User: How does this starting nanobody sit on its target, the bacterial sulfurtransferase complex subunit TusB?

Target: MTLIVVKKSPENGISNRLLKVALPSDTILLVQDGVLFAMDKDLESKVTQGVKLVALKEDFLARGFSEADSSIPLVDYNGWVELLEQNDKVIS

Nanobody: QVQLVESGGGLVQPGGRLRLSCAASGFTSGIYLMQWYRQSPGTERELVAAIMSFGGYTDYGDSVKGRFTISRDNAKTTVYLEMNSLKPEDTATYYCSAYRGGVDYWGRGTQVTVSS

Co-folded model of the target and the binder:
């Protein structure tokens, strides 16, 4: 199982490519400008079925959004640590 | 036994500098997240800075951004807070914290007082 950390906004080709490499049972964590993906209500349709999507709450709120604006679950820094502890590999 | 010990607090004049340290011991593996919090009497604890060992990620509270810098040593056992351009409103007890294996760990705190 791999944790894929996406840092750059949806307008960045690298970020969109990282979404596409996720396999079932992998987790995508959106941080920094990557949290902007969480505003896309169709985001889950853009990843393989069985991929878990989460965004970092601290980065999402820092950009002026409320939690209700997110199309996916939010995790805090402690949640990021748990993801790091639970996954064999981490890709950024 | 896991332990976090803060040091480096003290009395300093406005505009001054301090360096806080937090030594972590008793951890059998690496720690991904270390944070500094602060609390003044009658207020809630507030996040000052966070450092994630993955990706060089750091974050700061709005009131300290640009003045404070969080860092870690090569062995990842000590985290630092470099505090520049100190103001009276920075006066607080500063706490180091870590999160690991589902548990929050806290130090005892170190006092920083900024006064003429």
């Amino acid at each position: 199982m791999t944790l894929i950390v996406v840092k750059k906004s949806p307008e960045n080709g690298i970020s969109n490519r990282l979404l596409k490499v996720a396999l079932p049972s992998d987790t995508i964590l959106l941080v920094q400008d990557g949290v902007l993906f969480a505003m896309d209500k169709d985001l889950e349709s853009k990843v393989t079925q069985g991929v878990k999507l989460v965004a970092l709450k601290e980065d999402f709120l820092a950009r002026g959004f409320s939690e209700a604006d997110s199309s996916i679950p939010l995790v805090d820094y402690n949640g990021w640590v748990e993801l790091l502890e639970q996954n064999d590999k981490v890709i950024s | 036994q896991v332990q976090l010990v803060e040091s480096g607090g003290g009395l300093v004049q406005p505009g001054g500098r301090l360096r806080l340290s937090c030594a972590a011991s008793g951890f059998t593996s690496g720690i991904y997240l270390m944070q500094w919090y602060r609390q003044s009497p009658g207020t809630e604890r507030e996040l000052v800075a966070a450092i994630m060992s993955f990706g060089g990620y750091t974050d700061y509270g709005d009131s300290v951004k640009g003045r404070f810098t969080i860092s870690r040593d090569n062995a990842k056992t000590t985290v630092y807070l470099e505090m520049n351009s100190l103001k009276p409103e920075d006066t607080a007890t500063y706490y180091c914290s870590a999160y690991r294996g589902g548990v929050d760990y806290w130090g005892r705190g170190t006092q920083v007082t900024v006064s003429s």

Reply: Numbering each chain sequentially, the binder's Y32, L33, M52 and Y99 lie along the target's helical stretch from Y77 to E85. In CDR2, F54 reaches the target's strand residues V5 and V90. Every structure and outcome here is computed, not measured.

User: In CDR3, Y99 packs against the target's N78, V81 and E82, hydrogen-bonding to E82, while R100 grazes E85. What does Y99->R + R100->Q do to affinity?

Reply: It lowers predicted affinity sharply. Q100 still grazes E85, but R99 keeps only N78, so losing the ring probably matters most. The starting design remains the template, our running best.

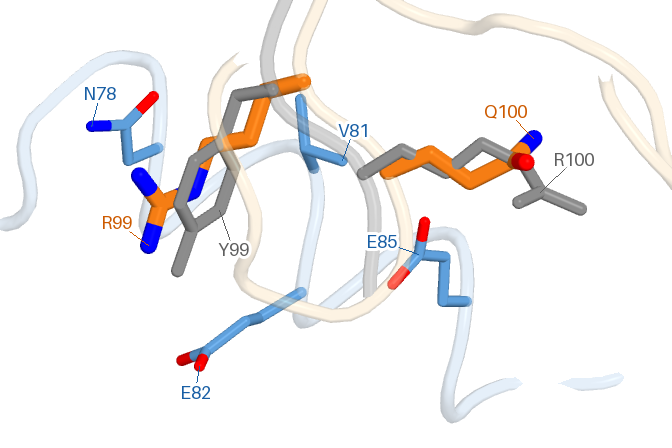
Y99->R + R100->Q by target N78, V81, E82 and E85, with old side chains gray, new ones orange and target residues blue. Throughout, dashed lines are the polar contacts of just the one model drawn; the text counts only contacts that most of the models share.

User: In CDR3, G101's backbone hydrogen-bonds to the target's E85, and D104 brushes N78. Is the G101->R + D104->R variant stronger or weaker than the template?

Reply: Stronger, as modelled, and it becomes the template. R101 keeps the backbone bond, and R104 hydrogen-bonds to N78. Added positive charge may suit this acidic helix, though neither edit is isolated.

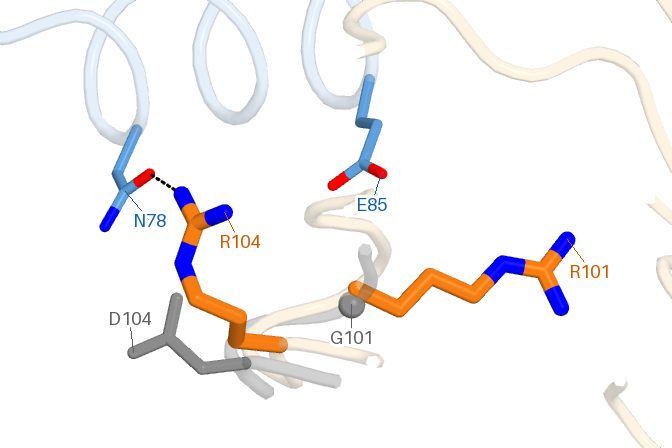
G101->R + D104->R by target N78 and E85.

User: CDR1's Y32 rests on the target's V81, L84 and E85. CDR2's Y57 contacts Q32, L56 and W80 and hydrogen-bonds to the target's D59 and Y77. Suppose Y32->F + Y57->E were introduced?

Reply: Predicted binding weakens greatly. F32 has no steady contact, and E57 merely skims the target's K7. Both tyrosines' contacts vanish, so either edit could be responsible.

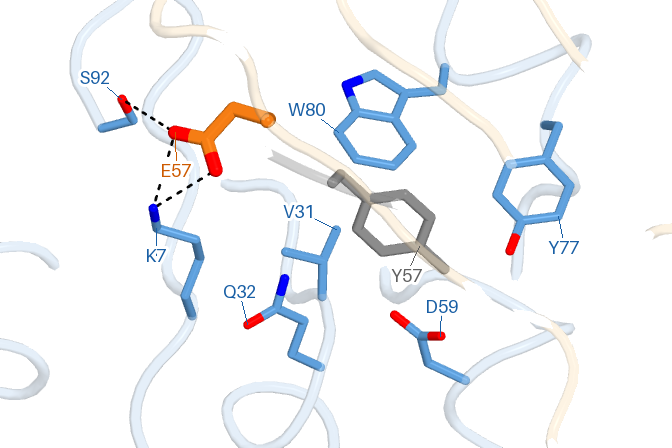
Y57->E amid target K7, Q32, D59, Y77 and W80.

User: R100 only grazes the target's E85. Would you expect R100->Q alone to help engagement?

Reply: No, modelled engagement seems unaffected, and the template stays. Q100 grazes E85 too, which points to Y99->R as the cause of the earlier loss.

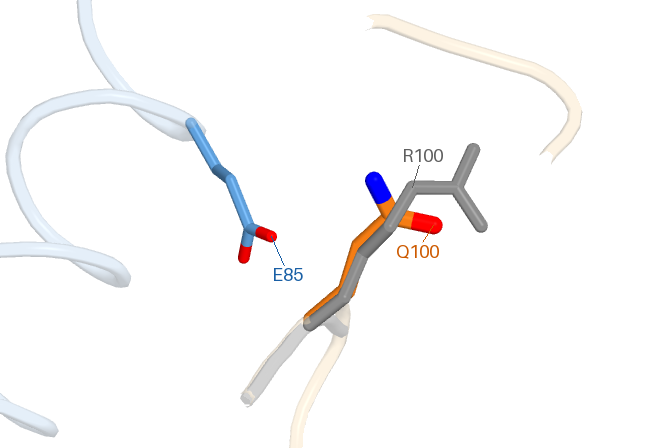
R100->Q by target E85.

User: CDR1's L33 sits on the target's Y77 and V81, and CDR2's G55 makes a backbone hydrogen bond to K7. Is L33->V + G55->S neutral?

Reply: No, it is predicted to be very detrimental. V33 keeps both partners, but S55 loses K7, and the binder's I31 replaces Y32 on the helix. The shorter side chain may shift CDR1, though the edits aren't separated.

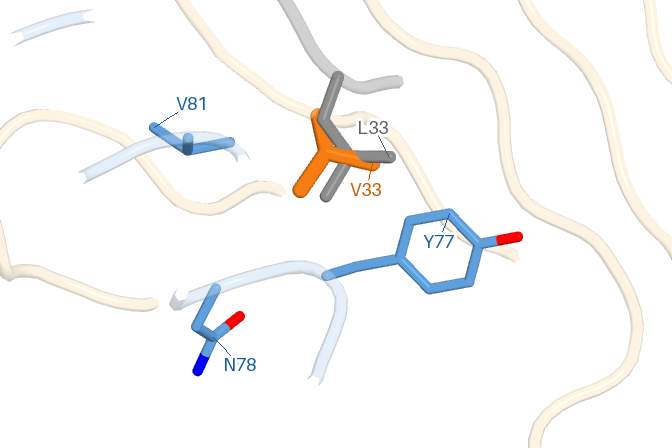
L33->V by target Y77, N78 and V81.

User: G55 has that bond to K7, while G56 has no stable contact. Should G55->V + G56->S go into affinity maturation?

Reply: Yes, the pair boosts predicted binding and joins the template. V55 packs against the target's V5 and W80, and S56 takes over the backbone bond to K7. The binder's F54 loses its packing on V5 and V90. Valine plausibly fills a hydrophobic patch while the loop keeps its polar anchor.

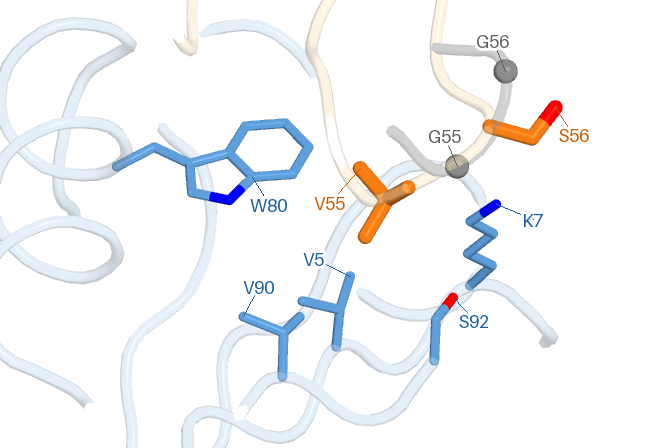
G55->V + G56->S by target V5, K7 and W80.

User: R104 hydrogen-bonds to the target's N78. What does R104->K do to affinity?

Reply: Nothing meaningful in the prediction, so arginine stays. K104 only brushes N78, suggesting that bond is dispensable, at least while the charge remains.

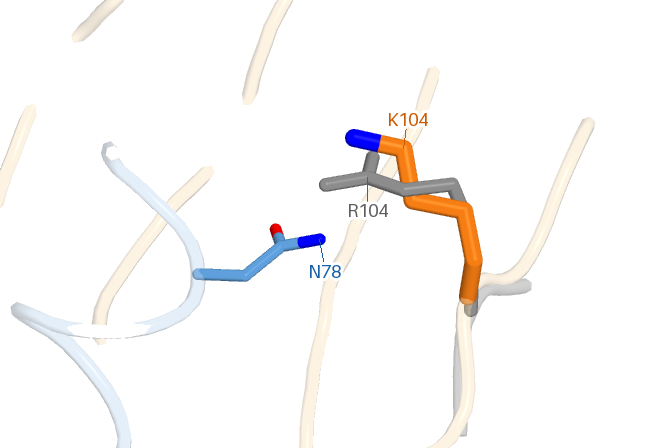
R104->K by target N78.

User: Y99 still covers the target's N78, V81 and E82. Is the Y99->M variant stronger or weaker?

Reply: Much weaker, by prediction. M99 retains N78 and V81 but loses E82, and the binder's R104 loses its bond to N78. Methionine offers hydrophobic bulk but no ring or hydroxyl, which likely explains the drop.

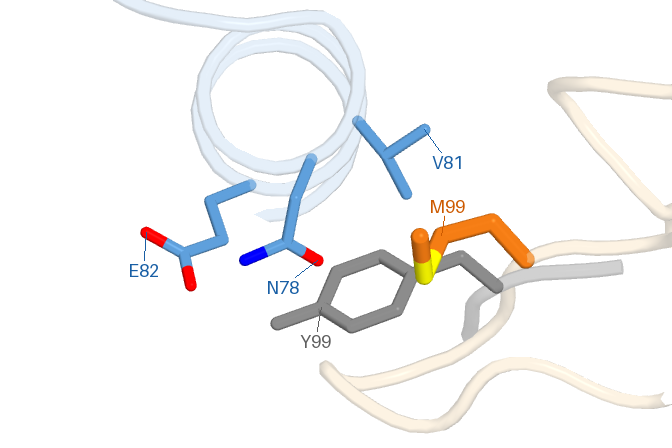
Y99->M by target N78, V81 and E82.

User: F54 now makes only glancing contact with the target's V90. Suppose F54->A were introduced?

Reply: Predicted binding improves, making this the template. A54 settles on the target's L84, and the binder's V55 also reaches S92. Removing an underused ring probably lets the loop sit closer.

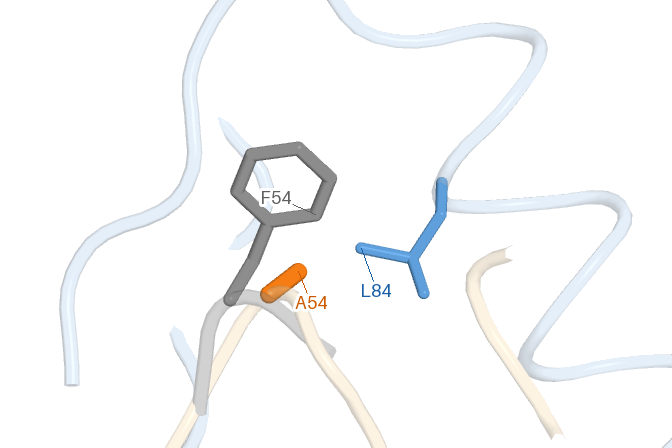
F54->A by target L84.

User: L33 touches the target's Y77 and V81, and Y99 holds N78, V81 and E82. Would you expect L33->F + Y99->I to help?

Reply: No, it should badly hinder engagement, according to the model. F33 adds W80 and I99 adds Y77, but the E82 bond goes, and the binder's Y57 loses Y77. The new packing apparently cannot replace what these tyrosines supplied.

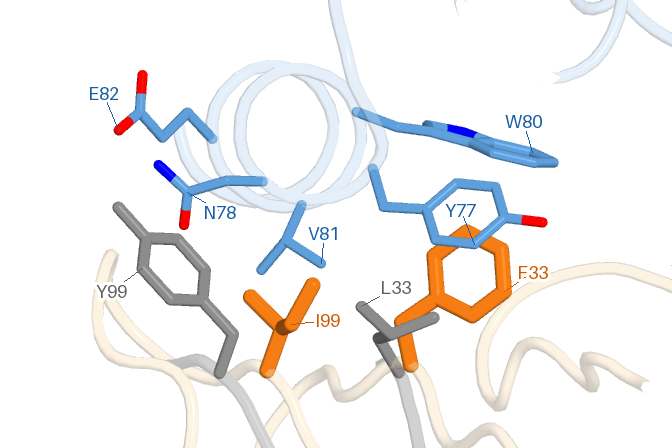
L33->F + Y99->I by target Y77, N78, W80, V81 and E82.

User: V55 nestles against the target's V5, W80 and S92, and S56's backbone bonds to K7. Is V55->L + S56->Y neutral?

Reply: No, it is computed to be detrimental. L55 touches W80 and L84 and takes the K7 bond, Y56 hardly reaches K7, and the binder's A54 leaves L84. The larger pair seems to reseat the loop less favorably.

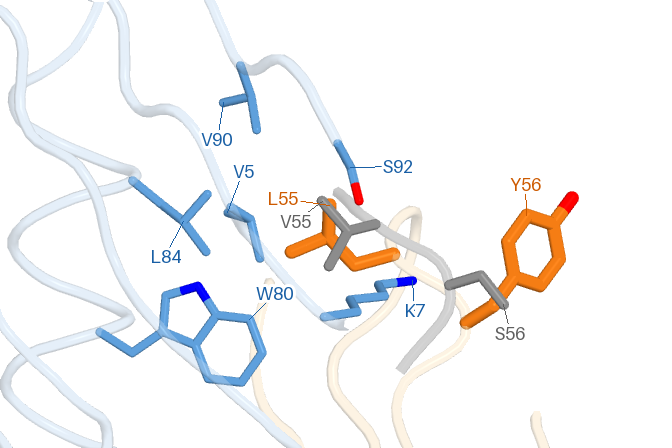
V55->L + S56->Y by target V5, K7, W80, L84 and S92.

User: V55 has those same three partners, and R104 bonds to the target's N78. Should V55->H + R104->N go into maturation?

Reply: No, it severely undermines predicted binding. H55 keeps V5 and W80, but the binder's S56 loses its K7 bond, and N104 only skims N78. A bulkier, more polar residue at 55, the lost charge at 104, or both could be responsible.

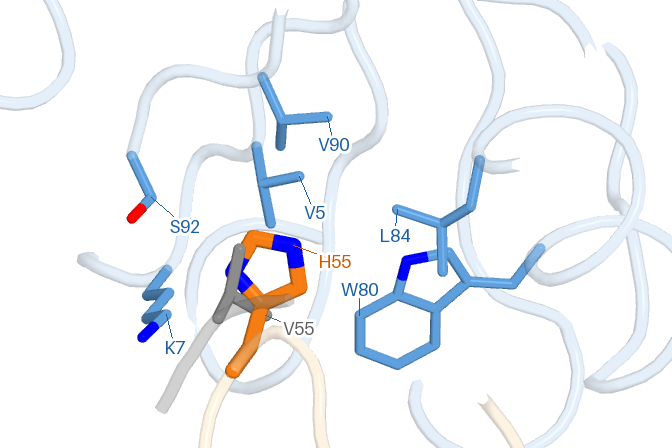
V55->H by target V5, K7, W80 and S92.

User: A54 rests on the target's L84, and Y99 on N78, V81 and E82. What does A54->F + Y99->R do to affinity?

Reply: Predicted affinity falls steeply. F54 just brushes V90, and R99 hydrogen-bonds to N78 but gives up V81 and E82. Both probably contribute, since one undoes a gain and the other removes the tyrosine again.

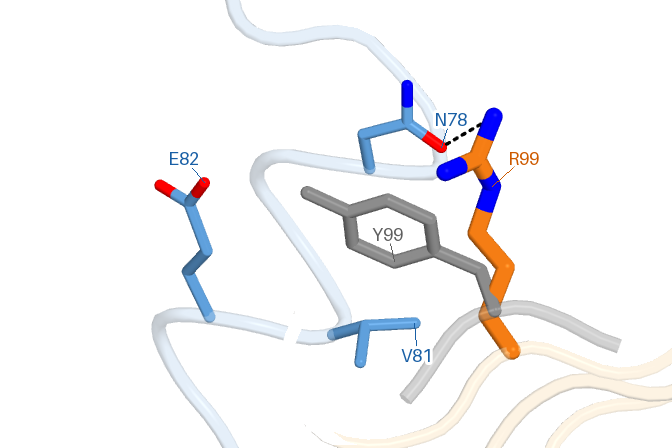
Y99->R by target N78, V81 and E82.

User: V55 contacts the target's V5, W80 and S92. Is the V55->G variant stronger or weaker?

Reply: Weaker, as modelled. G55 makes no lasting contact, and the binder's A54 slips off L84. This single edit suggests valine's packing matters in its own right.

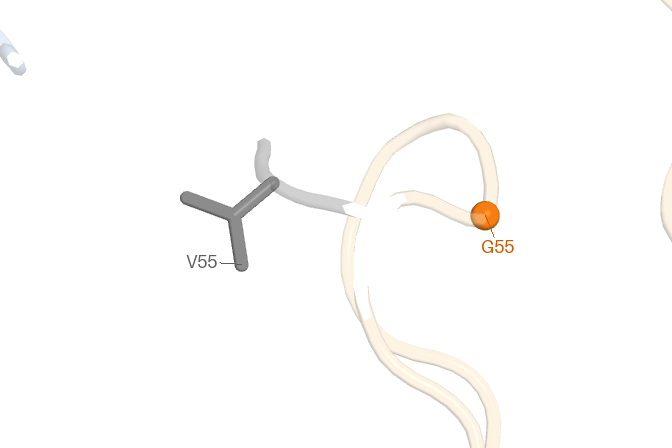
V55->G, with the old binder laid onto the new pose.

User: Y57 contacts the target's V31, Q32, L56 and W80 and hydrogen-bonds to its D59 and Y77. R101's backbone bonds to E85. Suppose Y57->E + R101->Y were introduced?

Reply: Computed binding weakens drastically. Y101 keeps its bond and packs against E85, but E57 retains only W80 and sits near the target's negative D59. Lost packing and charge repulsion are likely causes, though removing R101's charge may contribute.

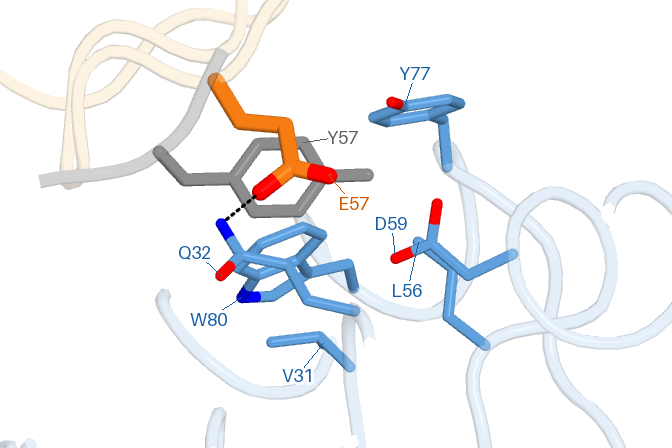
Y57->E amid target V31, Q32, L56, D59, Y77 and W80.

User: A54 touches the target's L84. The binder's D59, in CDR2, hydrogen-bonds to Y77 and lies near the target's own D59. Would you expect A54->W + D59->K to help?

Reply: No, it is predicted to hinder engagement greatly. The variant finds no reliable placement, so contacts cannot explain the result. Tryptophan may be too large where alanine beat phenylalanine, and lysine's own effect is unknown.

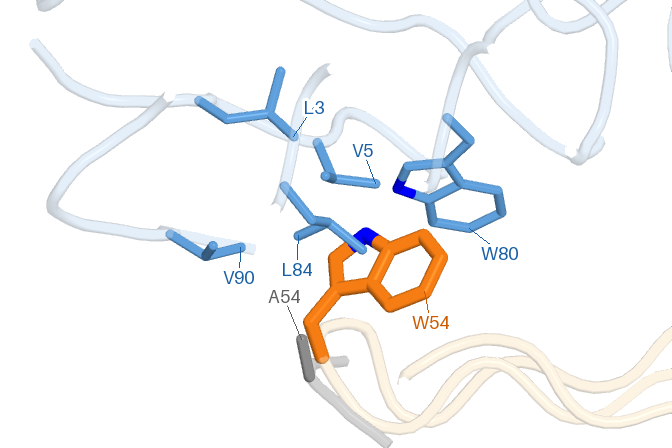
A54->W by target L3, V5, W80, L84 and V90, with the variant laid onto the earlier design's pose.

User: Which design comes out best?

Reply: The one carrying F54->A + G55->V + G56->S + G101->R + D104->R, with a confidently modelled interface and far better predicted binding than the start.

Final design: QVQLVESGGGLVQPGGRLRLSCAASGFTSGIYLMQWYRQSPGTERELVAAIMSAVSYTDYGDSVKGRFTISRDNAKTTVYLEMNSLKPEDTATYYCSAYRRGVRYWGRGTQVTVSS

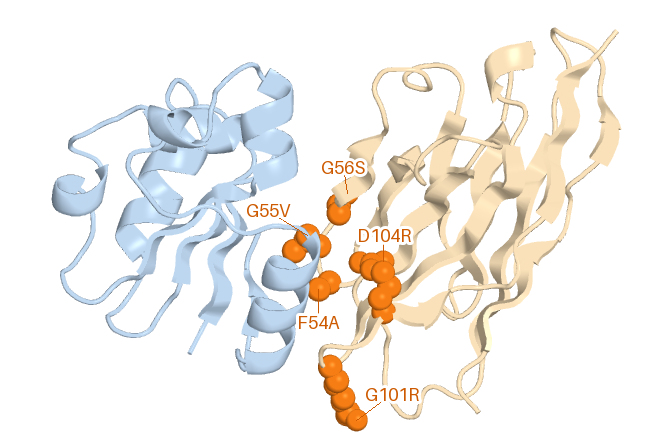
The final complex, target pale blue and binder pale orange, with side chains that differ from the start as orange spheres.

User: What does this target want from a binder?

Reply: The predictions favor two tyrosines that both pack and hydrogen-bond: Y57 by the target's D59, Y77 and W80, and Y99 by its N78, V81 and E82. Between them, the binder's Y32, L33 and M52 cover the helix.

In CDR2 they favor compact residues: alanine at 54 against the target's L84, valine at 55 against V5 and W80, and serine at 56 with its backbone bonded to K7. In CDR3, arginines at 101 and 104 help as a pair, lysine serves equally at 104, and 100 tolerates glutamine.

They argue against replacing Y99, restoring a ring at 54 or trimming 55 to glycine. Glutamate at 57 and bulkier residues at 55 also look unfavorable, though those appear only alongside other edits.